A two-helix minibinder against a bacterial YbjN domain

The starting design was a 68-residue minibinder that laid two helices across the β-sheet of a bacterial YbjN domain-containing protein. Every gain, loss or tie described here, like every structure, was computed rather than measured.

Target: MPYAWDGIGKSPLTLVREELSNRYIQAREIDAHFLNYTIFVDVDENEQDLTTGVLYSNNSLFFMVDLQIECPDDLEILANVAEISYNLYLREEPFYGRILVNEGSTYYQLCHILGPSGILDPTMVSYLLDLVQKEVLEIIDVRYSQELS

Starting design: SEKDKEKRKKENRRLYRIIKAFIAVLEDLIKARRAKGKGDDGDDDSPSAEDEIIIEILERLAEELKAQ

A model of the two together, with the target as the first chain:
Amino acid sequence: MPYAWDGIGKSPLTLVREELSNRYIQAREIDAHFLNYTIFVDVDENEQDLTTGVLYSNNSLFFMVDLQIECPDDLEILANVAEISYNLYLREEPFYGRILVNEGSTYYQLCHILGPSGILDPTMVSYLLDLVQKEVLEIIDVRYSQELS
Amino acid sequence: SEKDKEKRKKENRRLYRIIKAFIAVLEDLIKARRAKGKGDDGDDDSPSAEDEIIIEILERLAEELKAQ
């Protein structure tokens, strides 16, 4: 049965943790608003364990994946501009992921706004987890292929 | 094992950096809201108030990871 969160029932992070558990992925729930898990990537014998954080704040569910890619300062400037636009978008509709640069490190960020409805069910959680994994793998695969060429 | 210790330490450093990145995101959201005039009143139920509480929690978690 789909579960709608209205601030009284299960939190959005509890739903994420439960779906990760259904996938046999261990999550470390450090706080009611923050947990982490690992995305495993294996591209051409280059195994990486990508640390992933999940934050619930302000009726929004944020995913942040450490891509383990160092970026130049110009990319950081572009990422800041995209972040501002992304924040405005967060208030109206579901949002695609973006690249975020912070202190020289590159992250994939996805935000899903629950909005005033506050509806989050296991199907949407499953979709979000799949989307994060797919987009991260695509980023890593493209980046790795360019380095090998 | 020594390899397990190094792996755990590396994971904690990455988690620390993710937490700082989340703090930066929340701080930018607060600034954006105040620039639009939404945060000037200090509304108790405002999105900025919740973000400020979460930042405090994340700062505490970051300090705990740094001590390890």

The binder's first helix supplied most of the interface. Phe22 sat in a hydrophobic patch formed by the target's Phe34, Gly53, Leu55, Phe62 and Met64, with the binder's Leu15, Ile18, Ile19, Ala21 and Leu26 packed nearby. Around them, Arg14, Arg17 and Lys20 formed salt bridges with the target's Asp66, Glu70 and Glu103, respectively. The second helix ran past the target's Asp31, His33, Leu55, Ser57 and Asn58. All substitutions below are in the binder, and each variant was built on and compared with the running best, initially this design.

Phe22His made predicted binding far weaker. It put a smaller, more polar ring into the hydrophobic patch, and the variant could not be placed reliably on the target. Poorer packing was a possible cause, but there were no dependable new contacts to check.

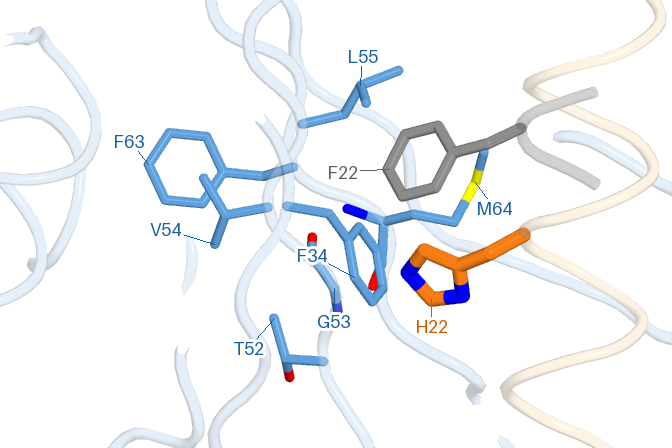
Phe22His overlaid on the earlier pose near the target's Phe34, Leu55 and Met64, with the old side chain gray, the new one orange and target residues blue. Each close-up shows one of several predicted models, with close polar atoms joined by dashes; the text follows the consensus of the predictions, so the two can differ.

Phe22Ala/Pro47Ala/Ile54Val also underperformed badly in silico, with no trustworthy binding mode. Alanine removed the central ring, valine shortened a side chain that had rested on the target's His33 and Ser57, and Pro47 had only grazed Asn58. A cavity at position 22 seemed plausible, although the effects could not be separated.

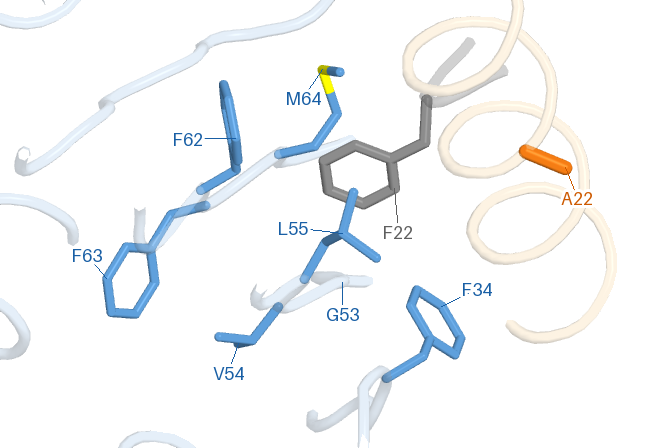
Phe22Ala overlaid on the earlier pose, among the target's Phe34, Leu55, Phe62 and Met64.

With Leu58Tyr, predicted affinity was much lower. The tyrosine kept leucine's contact with the target's Leu55, reached Phe34 and hydrogen-bonded to Asp31, while the binder's Val25 and Leu29 picked up Phe62. However, Arg14 lost the target's Asp66 and Gln68, and Arg17 lost its hydrogen bond to Ser105. The larger ring may have shifted the whole binder, trading distant contacts for local ones.

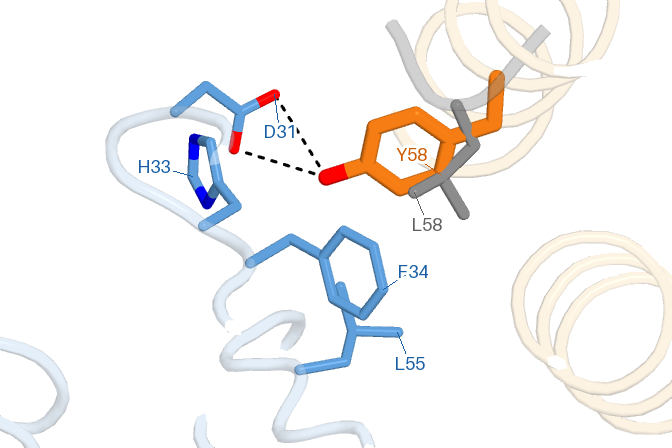
Leu58Tyr beside the target's Asp31, His33, Phe34 and Leu55.

Glu11Lys/Asp28Glu/Asp51Asn was far inferior by the score, and its position on the target was uncertain. Neither Glu11 nor Asp28 had made a lasting contact, whereas Asp51 had hydrogen-bonded to the target's Ser57. Neutralizing that carboxylate might have mattered, as might the charge reversal at position 11.

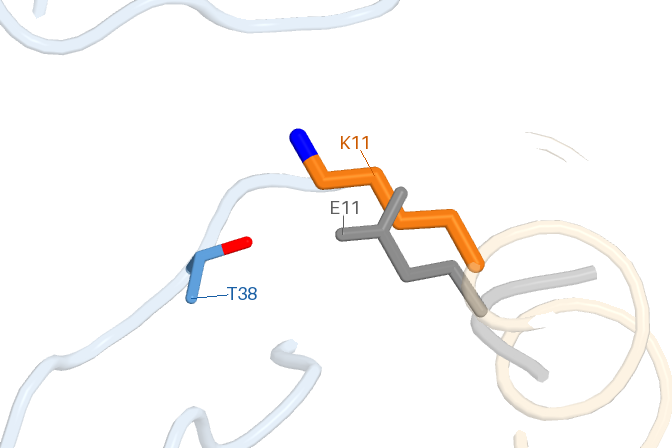
Glu11Lys and the target's Thr38.

Arg17Lys/Phe22His/Ile53Arg outperformed the starting design in silico and was carried forward as the running best. Lys17 retained the hydrogen bond to the target's Ser105 but not the salt bridge with Glu70. His22 packed against Phe34, Leu55, Phe62 and Met64, giving up only Gly53, and the binder's Val25 and Leu29 settled against Phe62. Position 53 had no persistent target contact before or after.

Phe22His alone had been very costly in the predictions, so its effect evidently depended on its companions. Arginine at 53 could have suited a helix rich in acidic residues, but the contacts did not reveal why the combination worked, and no single substitution could claim the gain.

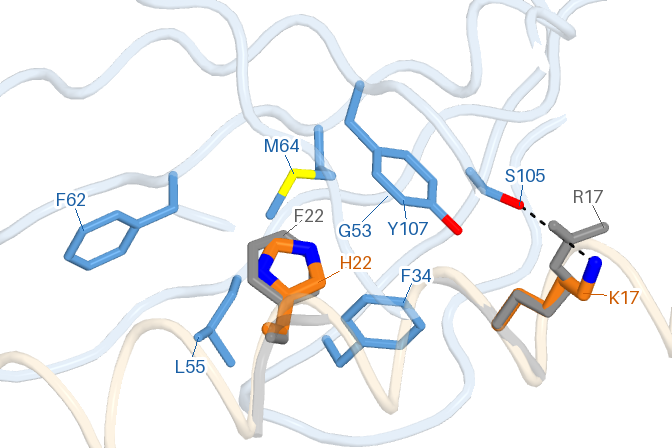
Phe22His and Arg17Lys with the target's Phe34, Leu55, Phe62, Met64, Ser105 and Tyr107.

Ala21Gln lowered predicted affinity. Glutamine touched the same target residues as alanine, Met64, Asn102 and Tyr107, while the binder's Ile18 came away from Thr51 and Thr52. This suggested a snug site where a longer polar side chain nudged the helix without finding new partners.

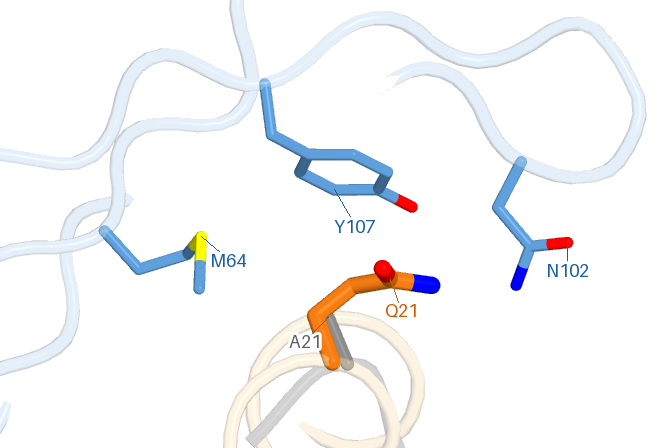
Ala21Gln against the target's Met64, Asn102 and Tyr107.

Predicted binding was also weaker for Leu29Gln. Leucine had packed on the target's Phe62, but glutamine only brushed it, and the binder's Val25 lost that ring too. Ile18 left Phe34, while Ile54 gained Leu55 and Arg60 formed a salt bridge with the target's Asp31. In this setting, the new contacts apparently did not repay the lost hydrophobic cover.

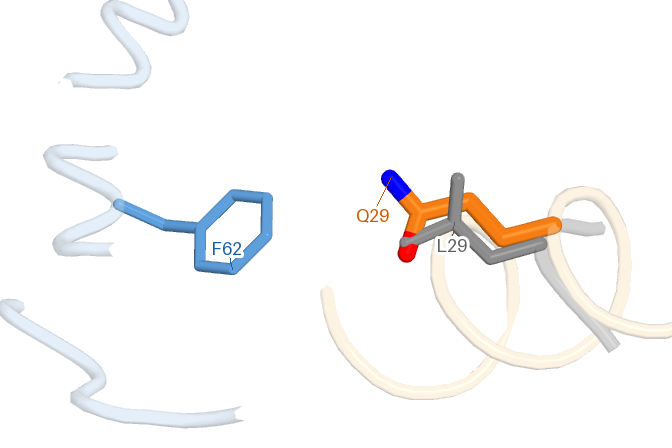
Leu29Gln next to the target's Phe62.

Leu15Thr/Ala21Gln/Leu29Gln underperformed the running best in silico. Leu15 had spanned the target's Ile30, Phe34 and Asn36; threonine kept Phe34 and hydrogen-bonded to Asn36. Gln21 bonded to Asn102 and Lys17 paired with Asp66, but Gln29 again hardly reached Phe62. Each glutamine had already been unfavorable alone, so the loss could not be assigned to threonine.

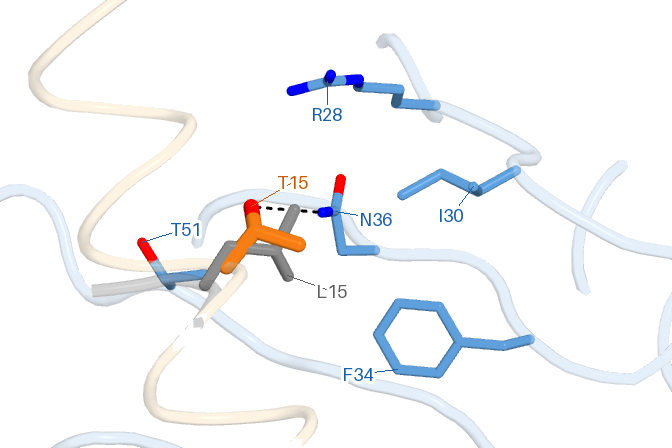
Leu15Thr near the target's Ile30, Phe34 and Asn36.

For Leu15Glu/Leu26Lys/Asp51Ile, predicted affinity was far lower and no reliable complex emerged. Charges replaced leucines that had packed around the target's Phe34 and Leu55, and isoleucine could not make Asp51's hydrogen bonds to Ser57 and Asn58. Burying a charge and removing a polar anchor are both usually expensive, so any of these could have contributed.

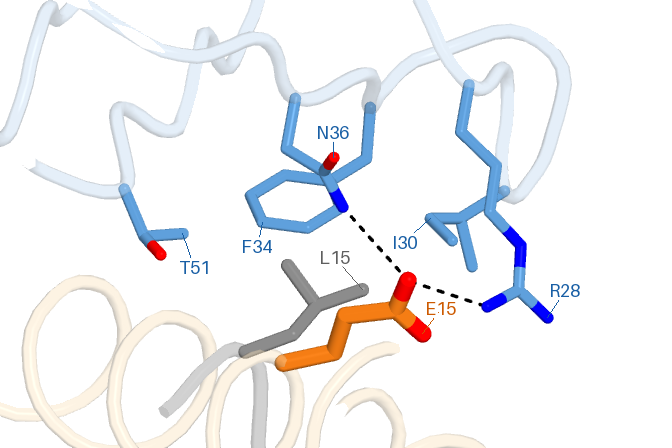
Leu15Glu with the target's Arg28, Ile30, Phe34 and Asn36.

Pro47Ala left predicted binding essentially unchanged. In the running best, this residue hydrogen-bonded to the target's Asn58 through its backbone, which alanine did as well. The proline ring therefore appeared dispensable.

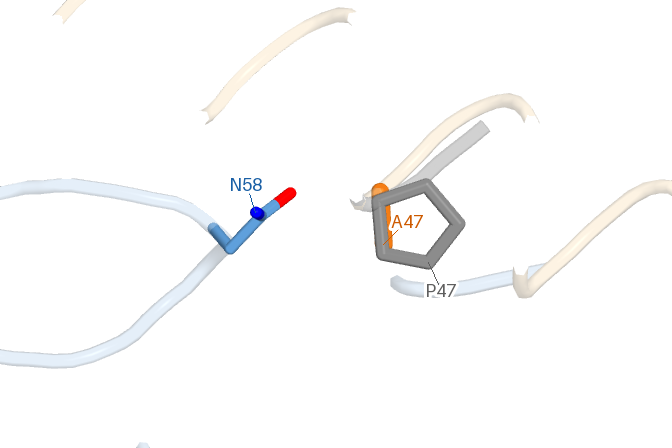
Pro47Ala beside the target's Asn58.

Arg14His/Leu15Thr/Leu29Gln was level with the running best by the score. His14 replaced arginine's salt bridge to the target's Asp66 with hydrogen bonds to Asp66 and Gln68, Thr15 bonded to Asn36, and Lys17 paired with Asp66. Meanwhile Gln29 and Val25 lost Phe62, His22 lost Phe34 and Leu26 lost Leu55. The polar gains may have offset the reduced packing, since Leu29Gln alone had been unfavorable.

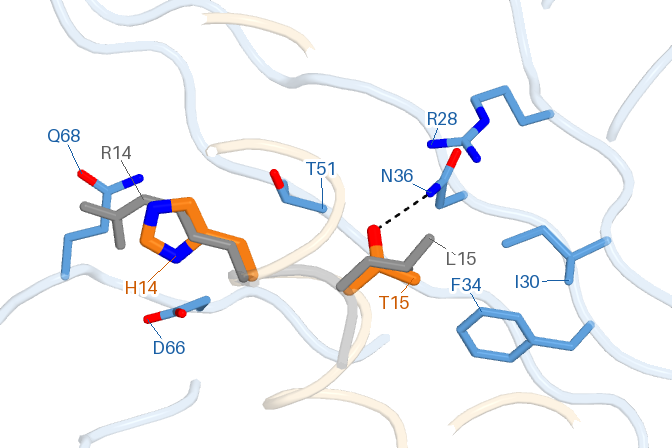
Arg14His and Leu15Thr with the target's Phe34, Asn36, Thr51, Asp66 and Gln68.

Predicted affinity held about steady with Pro47Glu. The backbone hydrogen bond to the target's Asn58 survived, and glutamate added some packing against the same residue. As with alanine, side-chain identity seemed to matter little here.

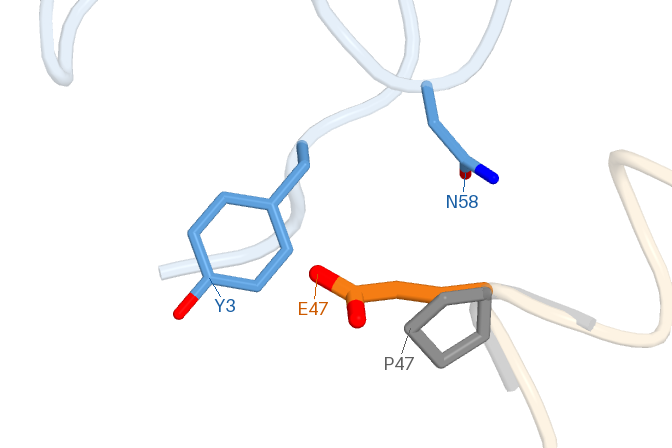
Pro47Glu near the target's Tyr3 and Asn58.

Lys17Glu made little difference in silico. Glutamate dropped the hydrogen bond to the target's Ser105 and merely skimmed Tyr107, and the binder's Ile18 lost Phe34. Tolerance of a full charge reversal suggested that this edge position contributed little to the running best.

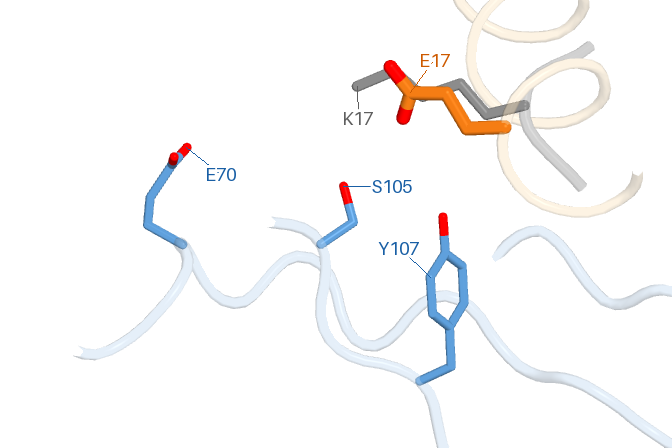
Lys17Glu with the target's Glu70, Ser105 and Tyr107.

His22Ile/Pro47Thr/Glu50Tyr gave much weaker predicted binding. Ile22 kept the target's Phe34, Leu55 and Met64 but missed Phe62, and the binder's Ala21 lost Met64. Thr47 and Tyr50 both gave up their predecessors' hydrogen bonds to Asn58, although tyrosine packed against the target's Ala4, Ser57 and Asn58. The central patch and the loop contacts changed together, so either might have been responsible.

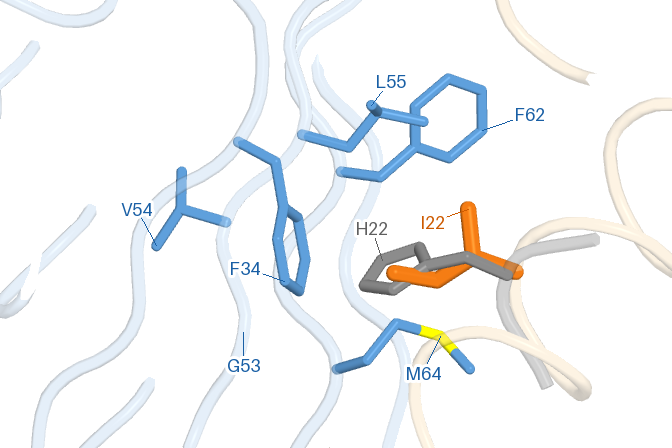
His22Ile among the target's Phe34, Leu55, Phe62 and Met64.

Ile18Val raised predicted affinity and became the running best. Isoleucine had touched the target's Phe34, Thr51, Thr52, Met64, Asp66 and Tyr107; valine, one carbon smaller, kept only Thr51 and Met64. The binder's Leu15 newly reached Thr51. Lost contacts did not explain a gain, but the smaller side chain may have relieved crowding and let the helix sit more comfortably.

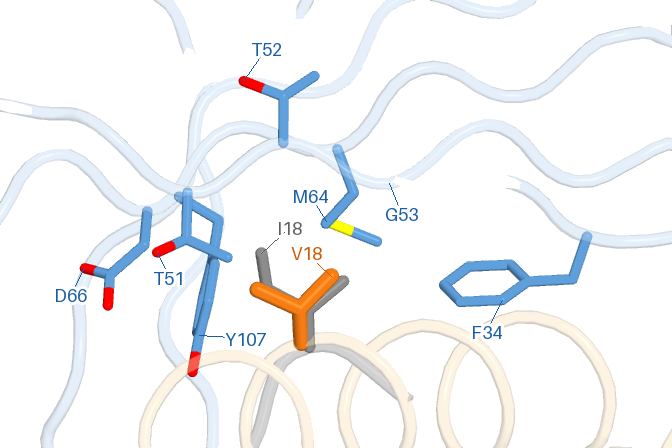
Ile18Val with the target's Phe34, Thr51, Met64, Asp66 and Tyr107.

Arg14His, now on the Val18 design, brought no clear change in predicted binding. Arg14 had by then been packing only on the target's Thr51. Histidine kept that contact, added Gln68 and hydrogen-bonded to Asp66, which also formed a salt bridge with the binder's Lys17. Such exposed polar interactions compete with water, which may be why they earned nothing.

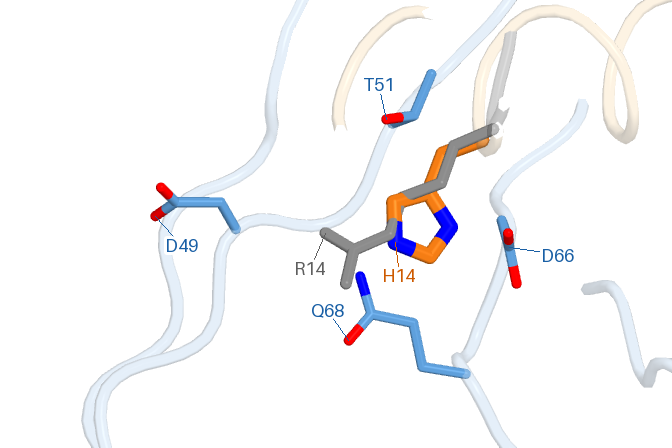
Arg14His near the target's Thr51, Asp66 and Gln68.

The overall best design carried Arg17Lys/Ile18Val/Phe22His/Ile53Arg. It was far superior to the start by the score, and its interface was modelled with confidence.

Final design: SEKDKEKRKKENRRLYKVIKAHIAVLEDLIKARRAKGKGDDGDDDSPSAEDERIIEILERLAEELKAQ

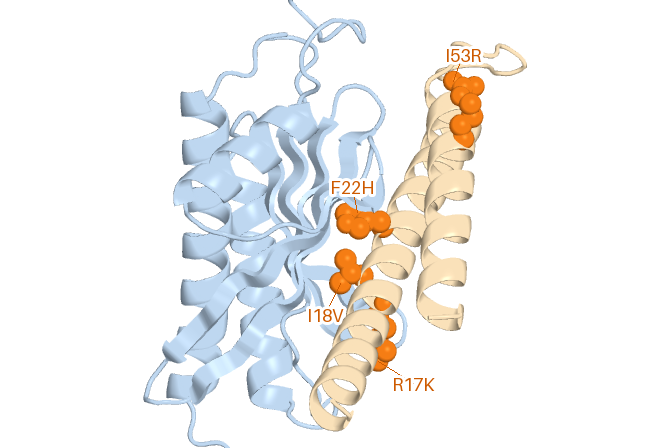
The whole final complex, with the target pale blue, the binder pale orange and side chains that differ from the start as orange spheres.

The predictions favored a binder that covered the target's Phe34, Leu55, Phe62 and Met64 without overfilling the interface. Binder position 22 was central and held a flat ring in every running best, with histidine succeeding only alongside Lys17 and Arg53. Small side chains suited its neighbors, valine at 18 and alanine at 21. Leucines at 15, 26, 29 and 58 extended the hydrophobic cover, and glutamine at 29 broke even only together with His14 and Thr15. On the second helix, Glu50 and Asp51 supplied hydrogen bonds to the target's Ser57 and Asn58, and every variant replacing either fared much worse, though always with other substitutions present.

Positions 14, 17 and 47 accepted some quite different side chains. The predictions argued against extra bulk at 21 and 58 and, less directly, against charges at 15 and 26 or a non-aromatic residue at 22. They rewarded a good fit on the hydrophobic patch more than extra polar contacts around its rim.